The target is sulfurtransferase complex subunit TusB from Halobacteria.

Target sequence: MLYLIDEPMADIGLRTAAGDPEAVVVLLQDGVYLTPEIDADLYAVEKDVAVRGVDLPTEIESVSYDAVVELIVENEVKNFA

Starting antibody Fv, with VH and VL each numbered sequentially: VH: EVQLVQSGAEVKKPGESLKISCKGSGYTSTGLYAHWVRQAPGQRLEWMGSINRHTGVPAYNQKFKDRFVFSLDTSVSTAYLQISSLKAEDTAVYYCARFVSFRRGYWGQGTTVTVSS VL: DIQMTQSPSSVSASVGDRVTITCSASQGSYDNLNWYQQKPGKAPKLLIYHASKLKSGVPSRFSGSGSGTDFTLTISSLQPEDFATYYCQYRINLIATFGGGTKLEIK

Modelled complex:
Amino acid sequence: MLYLIDEPMADIGLRTAAGDPEAVVVLLQDGVYLTPEIDADLYAVEKDVAVRGVDLPTEIESVSYDAVVELIVENEVKNFA
Amino acid sequence: EVQLVQSGAEVKKPGESLKISCKGSGYTSTGLYAHWVRQAPGQRLEWMGSINRHTGVPAYNQKFKDRFVFSLDTSVSTAYLQISSLKAEDTAVYYCARFVSFRRGYWGQGTTVTVSS
Amino acid sequence: DIQMTQSPSSVSASVGDRVTITCSASQGSYDNLNWYQQKPGKAPKLLIYHASKLKSGVPSRFSGSGSGTDFTLTISSLQPEDFATYYCQYRINLIATFGGGTKLEIK
């Protein structure tokens, strides 16, 4: 399952993703400030990271919006943005 | 973790047909598409196409539009590849796969098909 | 339809050698390019994803580089277990396209 996560709904979104051992998470907008401690593939939108000057941990991969689209087409999506 | 378990090896004669199964276990909501990949002996990996696991709508690589049919049985989390009118050149290993994220994809163990007279 | 041209088709090399394998895409808009290792009788194993990212558990002697249409896999110091066939794979719009493969053999 792909989880799109912005900060306002992050608590519910990350709790939901934590129950999915195959979770793929994309942090976007202010969600890029988060450092989730869940067992999932973690991505952050590079444009949102750059604009906010965020220094991502090594476990969170920076990705373009084009890359996010490729994740969306391969997965069922839950939107918490 | 998702595991993809394929049906066993098959030995067939030209003109026969076969149906390969690929059963998912674990969290089967992961990866919306089941992909099929062929590898003839000593040859490259070839993407054959995919099937949407929710709608059952297949998409084929143009090379594999004839004689190859993708199908599903969602009640047992299983994707199928059916090959009709088998030819010697269909001798190959057939893989199923799901591509979930950039670093996470799942491959079946492969099904060896031998077509000989 | 994207075509992948992989070269060389085969390489003869010795343990300790540096090996370079290239893939060129007929077109590309972003770097969803993977490198797989395949040993006889086994499913492909992911080494490098997103052009340059090393999969967890893969030795650091493997590296990927390139962007757009031109990509390179490098093995900095060849080990006995690295003798295998290597494939690049490009994925876009649910289509996966593989390179022709590079068979890496002991010299």
């Amino acid at each position: 399952m792909l989880y799109l996560i912005d900060e306002p709904m992050a608590d519910i979104g990350l709790r939901t993703a934590a129950g999915d051992p195959e979770a793929v998470v994309v942090l976007l907008q202010d969600g890029v400030y988060l450092t989730p401690e869940i067992d999932a593939d973690l991505y952050a939108v590079e444009k949102d990271v750059a604009v906010r000057g965020v220094d991502l941990p090594t476990e969170i991969e920076s990705v373009s919006y084009d890359a996010v689209v490729e994740l969306i087409v391969e997965n069922e999506v839950k939107n918490f943005a | 973790e998702v595991q993809l378990v394929q049906s066993g090896a098959e030995v067939k004669k030209p003109g026969e047909s076969l149906k390969i199964s690929c059963k998912g276990s674990g969290y089967t909501s992961t990866g919306l598409y089941a992909h099929w990949v062929r590898q003839a002996p000593g040859q490259r990996l070839e993407w054959m196409g995919s099937i949407n696991r929710h709608t059952g709508v297949p998409a084929y690589n143009q090379k594999f539009k004839d004689r190859f049919v993708f199908s599903l049985d969602t009640s047992v989390s299983t994707a199928y590849l059916q090959i009709s009118s088998l030819k010697a050149e269909d001798t190959a290993v057939y893989y199923c796969a799901r591509f979930v994220s950039f670093r996470r994809g799942y491959w079946g163990q492969g099904t060896t098909v031998t077509v000989s007279s | 339809d994207i075509q992948m041209t992989q070269s060389p088709s085969s390489v003869s090399a010795s343990v300790g050698d540096r090996v370079t394998i290239t893939c060129s895409a007929s077109q590309g808009s972003y770097d969803n390019l993977n490198w797989y290792q395949q040993k006889p009788g086994k499913a492909p194993k992911l080494l490098i994803y997103h052009a340059s990212k090393l999969k967890s558990g893969v030795p650091s002697r493997f590296s990927g580089s390139g962007s757009g249409t031109d990509f390179t896999l490098t093995i900095s110091s060849l080990q006995p277990e690295d003798f295998a066939t290597y494939y690049c794979q490009y994925r876009i719009n649910l289509i996966a396209t593989f390179g022709g493969g590079t068979k890496l053999e002991i010299k």

Every structure and every effect on binding described here comes from computation, not measurement.

## Variant 1: VH 104

What happens when VH R104K exchanges one basic residue for another in CDR-H3?

Prediction: Binding is essentially unchanged in the calculation, and the starting design remains the baseline. VH Arg104 forms salt bridges with target Glu22 and Asp41 and hydrogen bonds to the target backbone at Glu22 and Ala23. Lysine keeps the Glu22 bridge and rests against Asp41, but gives up the other bonds. Retaining the positive charge may be enough, perhaps helped by new contacts nearby, such as a hydrogen bond from VH Ser101 to target Tyr43.

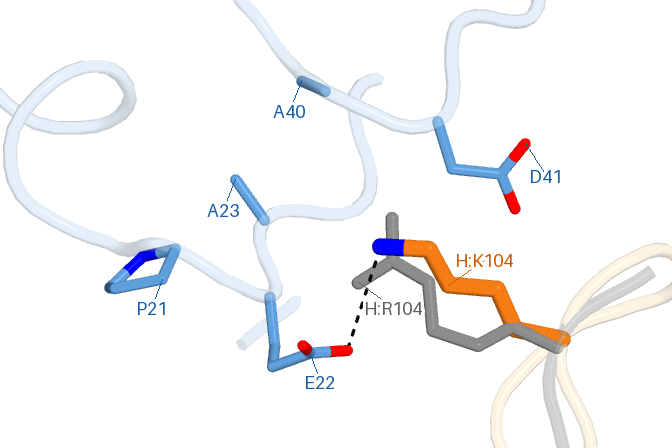
VH R104K near target Glu22, Ala23 and Asp41, with the old side chain in gray, the new one in orange and target residues in blue. These views use one predicted model apiece and draw its polar contacts as dashes; the text counts only contacts that most of the models share.

## Variant 2: VH 101 and 106

How does the CDR-H3 pair VH S101H/Y106T affect binding?

Prediction: The pair is strongly disfavored by the calculation, and the baseline stands. VH Ser101 fits against target Val24 and Tyr43 and hydrogen bonds to Asp41, while VH Tyr106 hydrogen bonds to target Glu22. The variant yields no reliable model of the complex. Histidine may be too bulky for the serine's place, and threonine too short to reach Glu22, but the effects cannot be separated.

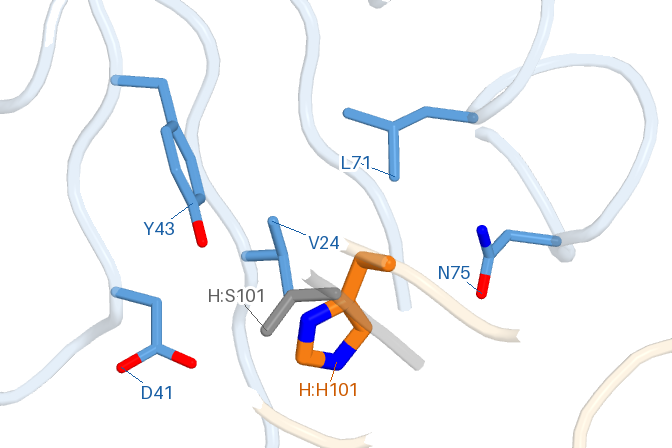
VH S101H beside target Val24, Asp41 and Tyr43.

## Variant 3: VH 103 and VL 53

What follows from combining VH R103K in CDR-H3 with VL K53R in CDR-L2?

Prediction: These mutations are predicted to boost binding, and both enter the baseline. At VH 103, lysine still lies against target Asp41, but the salt bridge moves from Asp41 to Glu61. VL Lys53 merely rests on target Glu61, whereas arginine adds a salt bridge to it and a hydrogen bond to the Ser62 backbone. VL His50 loses its hydrogen bond to Glu61, while VL Tyr49 comes into contact with that residue. Better charge pairing around this acidic strand plausibly explains the gain, which belongs to the pair.

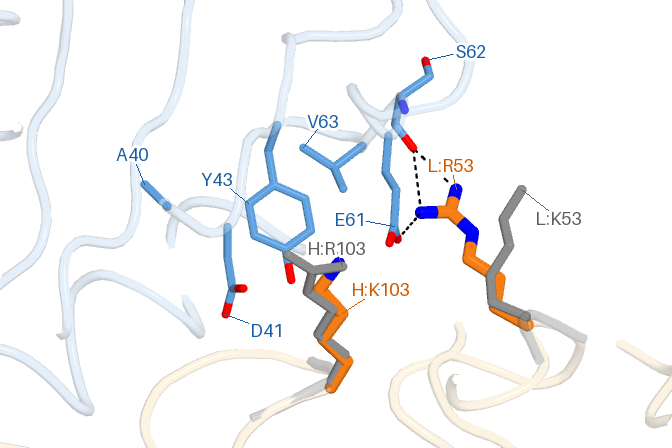
VH R103K and VL K53R near target Asp41, Glu61 and Ser62.

## Variant 4: VH 30 and VL 94

How does the design respond to VH T30V in CDR-H1 together with VL L94N in CDR-L3?

Prediction: Computed binding falls sharply, so neither mutation is kept. In the baseline, VH Thr30 sits against target Glu22, and VL Leu94 covers target Val73 and Glu74 on a helix. The variant cannot be placed on the target with confidence. Valine removes a hydroxyl beside an acidic residue, and asparagine puts a polar amide where leucine meets a nonpolar side chain. Either could be costly.

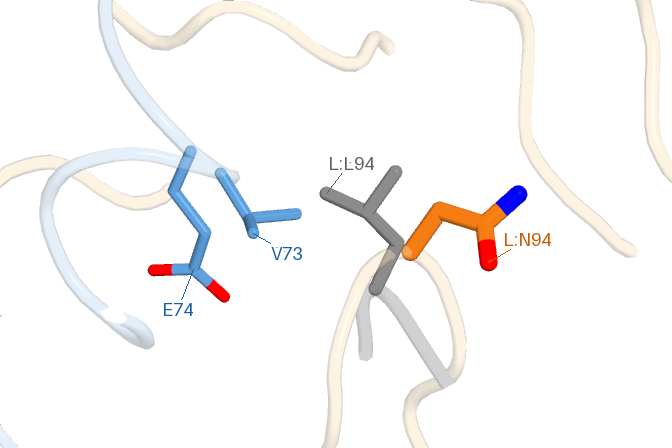
VL L94N next to target Val73 and Glu74.

## Variant 5: VH 30 and VL 49

What is the effect of VH T30L paired with the framework mutation VL Y49N?

Prediction: The calculation heavily disfavors this variant, leaving the baseline as it is. Its binding mode is uncertain. Leucine replaces the small, polar VH Thr30 beside target Glu22, and asparagine is probably too short to reproduce the way VL Tyr49 lies against target Glu61 and hydrogen bonds to it. Nonpolar residues at VH 30 have now accompanied large predicted losses twice, though always with another mutation that could be responsible.

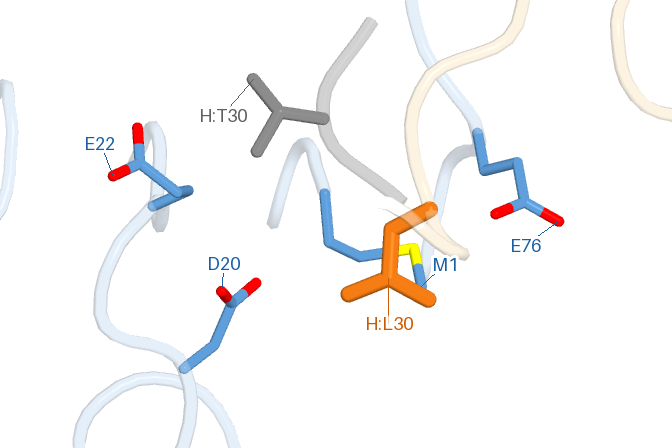
VH T30L near target Asp20 and Glu22, with the variant overlaid on the baseline's pose.

## Variant 6: VH 101

What does VH S101Y do on its own in CDR-H3?

Prediction: It is predicted to diminish binding greatly and is set aside. VH Ser101 nestles among target Val24, Asp41 and Tyr43, hydrogen bonding to Asp41. Tyrosine also has a hydroxyl, but carries it at the end of a large ring, and no dependable bound structure emerges. Together with the histidine in variant 2, this suggests a site with little spare room.

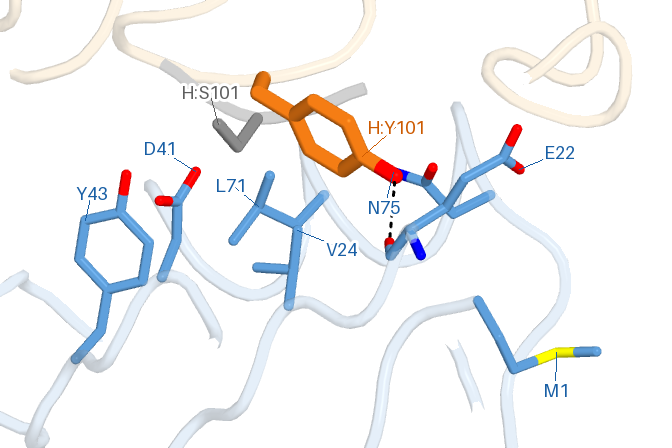
VH S101Y among target Val24, Asp41, Tyr43 and Leu71.

## Variant 7: VH 104 and 106

How does VH R104S/Y106D, in CDR-H3, compare with the baseline?

Prediction: A large drop in binding is computed, and the baseline is retained. Neither new residue holds a steady contact with the target. The salt bridges and backbone hydrogen bonds made by VH Arg104 disappear, as does the bond from VH Tyr106 to target Glu22. VH Tyr27 also leaves target Pro21 and Glu22. A new salt bridge from VH Arg98 to Glu22 does not appear to compensate for removing a positive charge and adding a negative one beside this acidic patch.

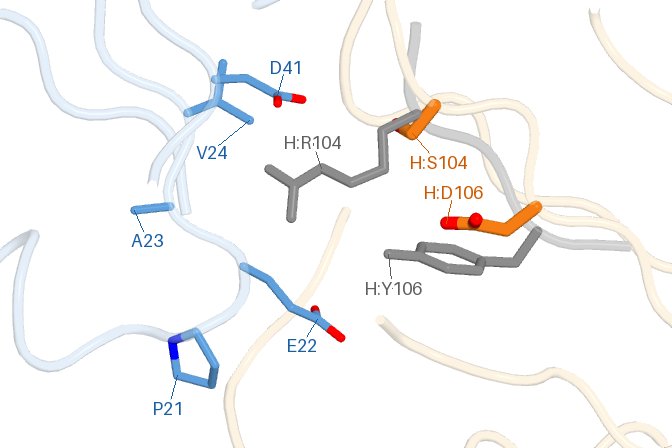
VH R104S/Y106D facing target Glu22, Ala23 and Asp41.

## Variant 8: VH 104

What happens with VH R104S alone?

Prediction: This mutation is disfavored by the calculation, though less severely than the preceding pair, and is not adopted. Serine hydrogen bonds to target Asp41 but cannot replace arginine's salt bridges or its bonds to the target backbone. The VH Lys103 bridge to Glu61 and the VH Tyr106 bond to Glu22 also vanish, although VL His50 regains its bond to Glu61. Since lysine was tolerated at VH 104, a long, positive side chain seems to be what matters. The comparison also suggests that VH Y106D adds its own penalty in variant 7.

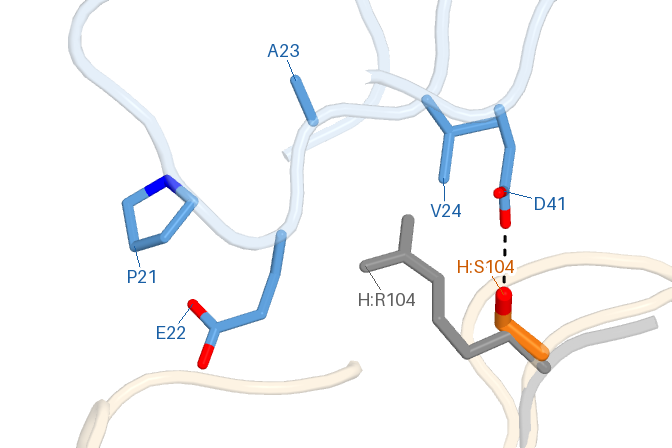
VH R104S near target Glu22, Ala23 and Asp41.

## Variant 9: VH 99 and 100

How do the adjacent CDR-H3 mutations VH F99K/V100N fare?

Prediction: They are expected to diminish binding substantially, so the baseline carries on. VH Phe99 only grazes target Glu74, and VH Val100 hydrogen bonds to target Asn75 through its backbone. The variant has no trustworthy pose, and those sparse contacts do not explain so large an effect. The nonpolar side chains may support the loop's shape, which would outweigh any benefit from a lysine near Glu74.

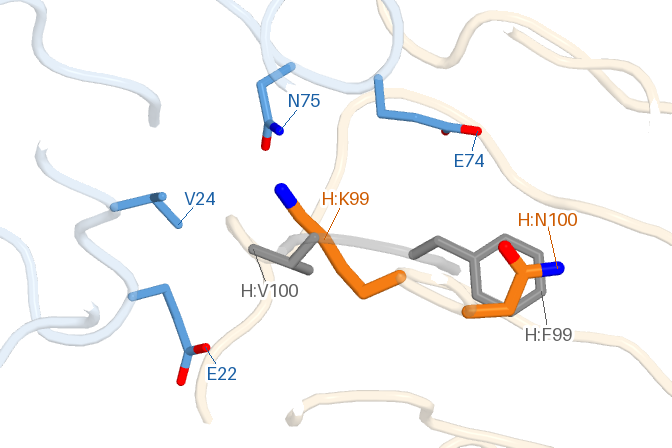
VH F99K/V100N near target Glu74 and Asn75, with the variant overlaid on the baseline's pose.

## Variant 10: VL 93

What comes of VL N93L in CDR-L3?

Prediction: The calculation favors leucine, which joins the baseline. Asparagine and leucine make the same backbone hydrogen bond to target Glu70. The only new contact lies elsewhere, between VH Tyr27 and target Asp20, so the contacts offer no clear reason for the gain.

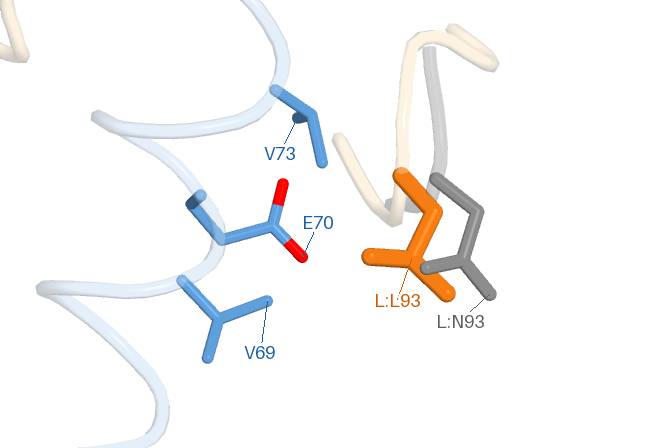
VL N93L alongside target Val69, Glu70 and Val73.

## Variant 11: VH 103 and VL 91

What results from VH K103R in CDR-H3 combined with VL R91I in CDR-L3?

Prediction: Binding is predicted to diminish markedly, and both mutations are discarded. Arginine at VH 103 restores the original salt bridge to target Asp41. Isoleucine at VL 91, however, gives up the salt bridge to target Glu74 and only brushes Glu70. Other contacts lapse too, including the hydrogen bond from VH His54 to target Glu76. Because the starting design accommodates VH Arg103, the lost charge at VL 91 is the likelier cause, although it is not tested alone.

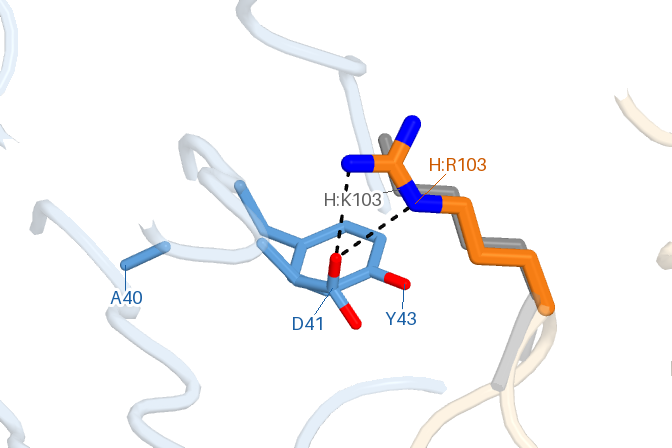
VH K103R beside target Asp41 and Tyr43.

## Variant 12: VH 100 and 102

What is the effect of enlarging two CDR-H3 side chains with VH V100L/F102Y?

Prediction: The pair is disfavored by the calculation, and the baseline holds. VH Leu100 keeps the backbone bond to target Asn75 and reaches Glu22. VH Tyr102 preserves phenylalanine's contacts with target Tyr43, Ala67 and Leu71 and adds a hydrogen bond to the Ala67 backbone, but no longer touches Glu70. Meanwhile, VH Arg104 loses its salt bridge to Glu22 and VH Tyr106 its hydrogen bond there. This rearrangement may cost more than the new contacts return.

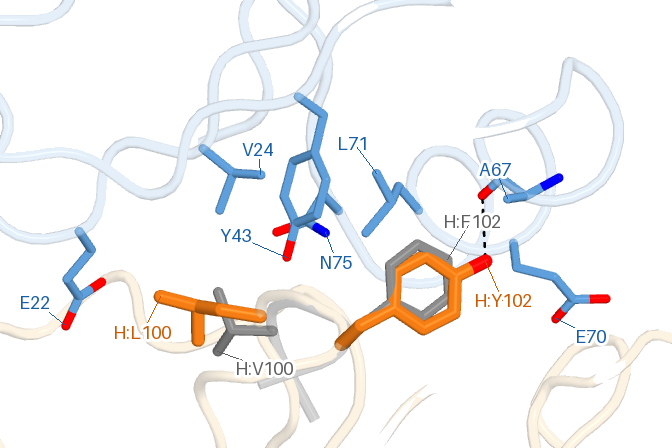
VH V100L/F102Y among target Glu22, Tyr43, Ala67, Leu71 and Asn75.

## Variant 13: VH 29 and VL 93

How does VH S29N in CDR-H1 perform together with VL L93I in CDR-L3?

Prediction: These mutations are predicted to diminish binding and are not carried forward. VH Ser29 has a marginal contact with target Met1, and asparagine makes no lasting contact. VL Ile93 retains the backbone bond to target Glu70 and even adds contact with Val73. These changes do not account for the decline, and either mutation could be its source.

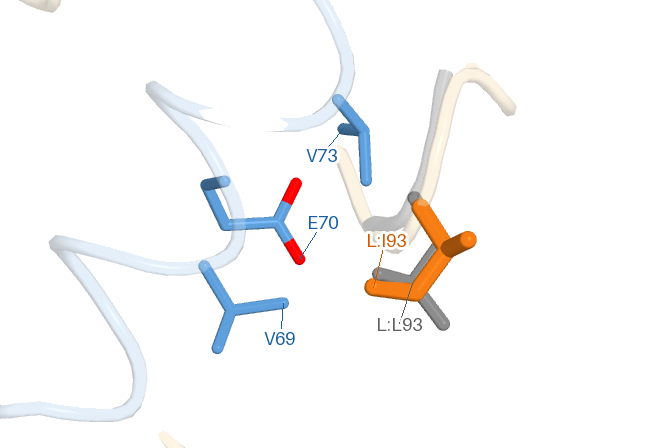
VL L93I alongside target Val69, Glu70 and Val73.

## Variant 14: VH 99 and VL 50

What happens when VH F99Y in CDR-H3 accompanies VL H50M in CDR-L2?

Prediction: A boost in binding is computed, and this variant becomes the baseline. Where VH Phe99 skims target Glu74, tyrosine settles against it. VL His50 scarcely reaches target Val63 and Ala67, whereas the flexible, nonpolar methionine rests on Val63. Closer fit at these loosely filled spots is a reasonable explanation, though neither mutation can be credited separately.

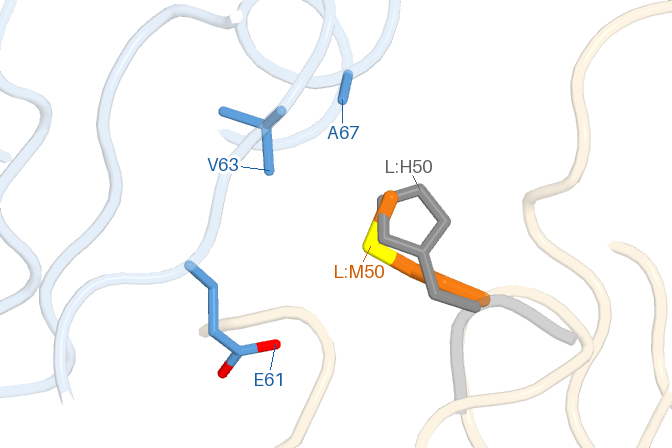
VL H50M near target Glu61, Val63 and Ala67.

## Variant 15: VH 27 and 102

How does the design respond to VH Y27I/F102G, in CDR-H1 and CDR-H3 respectively?

Prediction: The calculation strongly disfavors the pair, and the baseline is unchanged. VH Ile27 maintains tyrosine's contacts with target Pro21 and Glu22. Glycine at VH 102 removes the ring that lies against target Tyr43, Ala67, Glu70 and Leu71, and the backbone hydrogen bond to Tyr43 goes too. Emptying this largely hydrophobic site, and perhaps loosening the loop, probably explains most of the loss, though the mutation is not isolated.

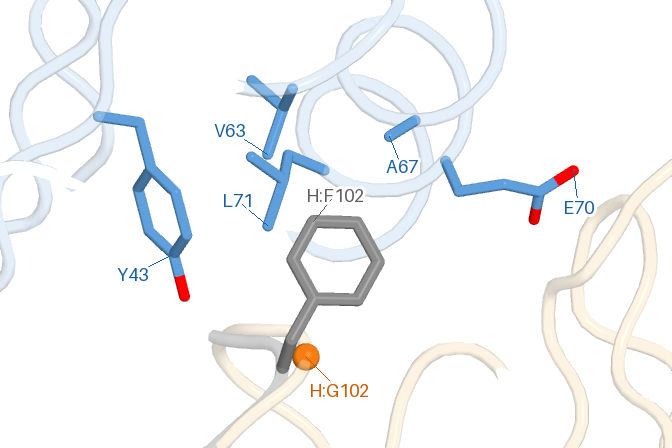
VH F102G opposite target Tyr43, Ala67, Glu70 and Leu71.

## The final design

Variant 14 is the best overall, carrying VH F99Y/R103K and VL H50M/K53R/N93L. It is predicted to bind far better than the starting design, and its interface is modelled with confidence.

Final sequence: VH: EVQLVQSGAEVKKPGESLKISCKGSGYTSTGLYAHWVRQAPGQRLEWMGSINRHTGVPAYNQKFKDRFVFSLDTSVSTAYLQISSLKAEDTAVYYCARYVSFKRGYWGQGTTVTVSS VL: DIQMTQSPSSVSASVGDRVTITCSASQGSYDNLNWYQQKPGKAPKLLIYMASRLKSGVPSRFSGSGSGTDFTLTISSLQPEDFATYYCQYRILLIATFGGGTKLEIK

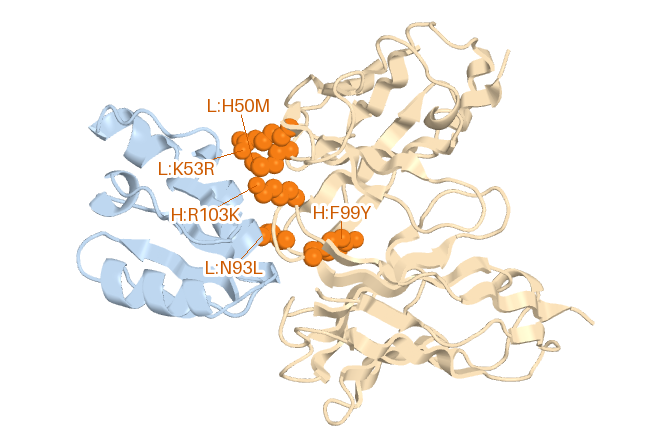
The final complex, with the target in pale blue, the binder in pale orange and side chains that differ from the start as orange spheres.

## What the target wants

The predictions favor positive side chains facing this acidic surface: arginine or lysine at VH 104 for target Glu22 and Asp41, arginine at VL 91 for Glu74, and VH Lys103 with VL Arg53 for Glu61. Hydrogen bonds from VH Tyr106 to Glu22 and VL Tyr49 to Glu61 accompany these charges.

They also favor a close fit, with a small serine at VH 101 and phenylalanine at VH 102 against target Tyr43, Ala67 and Leu71. The preferred design has VL Leu94 on target Val73, VH Tyr99 on Glu74 and VL Met50 on Val63, though the evidence for these comes from paired mutations. Leucine is favored over asparagine at VL 93 for reasons the contacts leave open.

The calculations argue against bulk at VH 101, loss of charge at VH 104 and an acidic residue at VH 106. Less directly, they warn against removing the VL 91 charge or the VH 102 ring, putting nonpolar residues at VH 30, and combining lysine at VH 99 with asparagine at VH 100.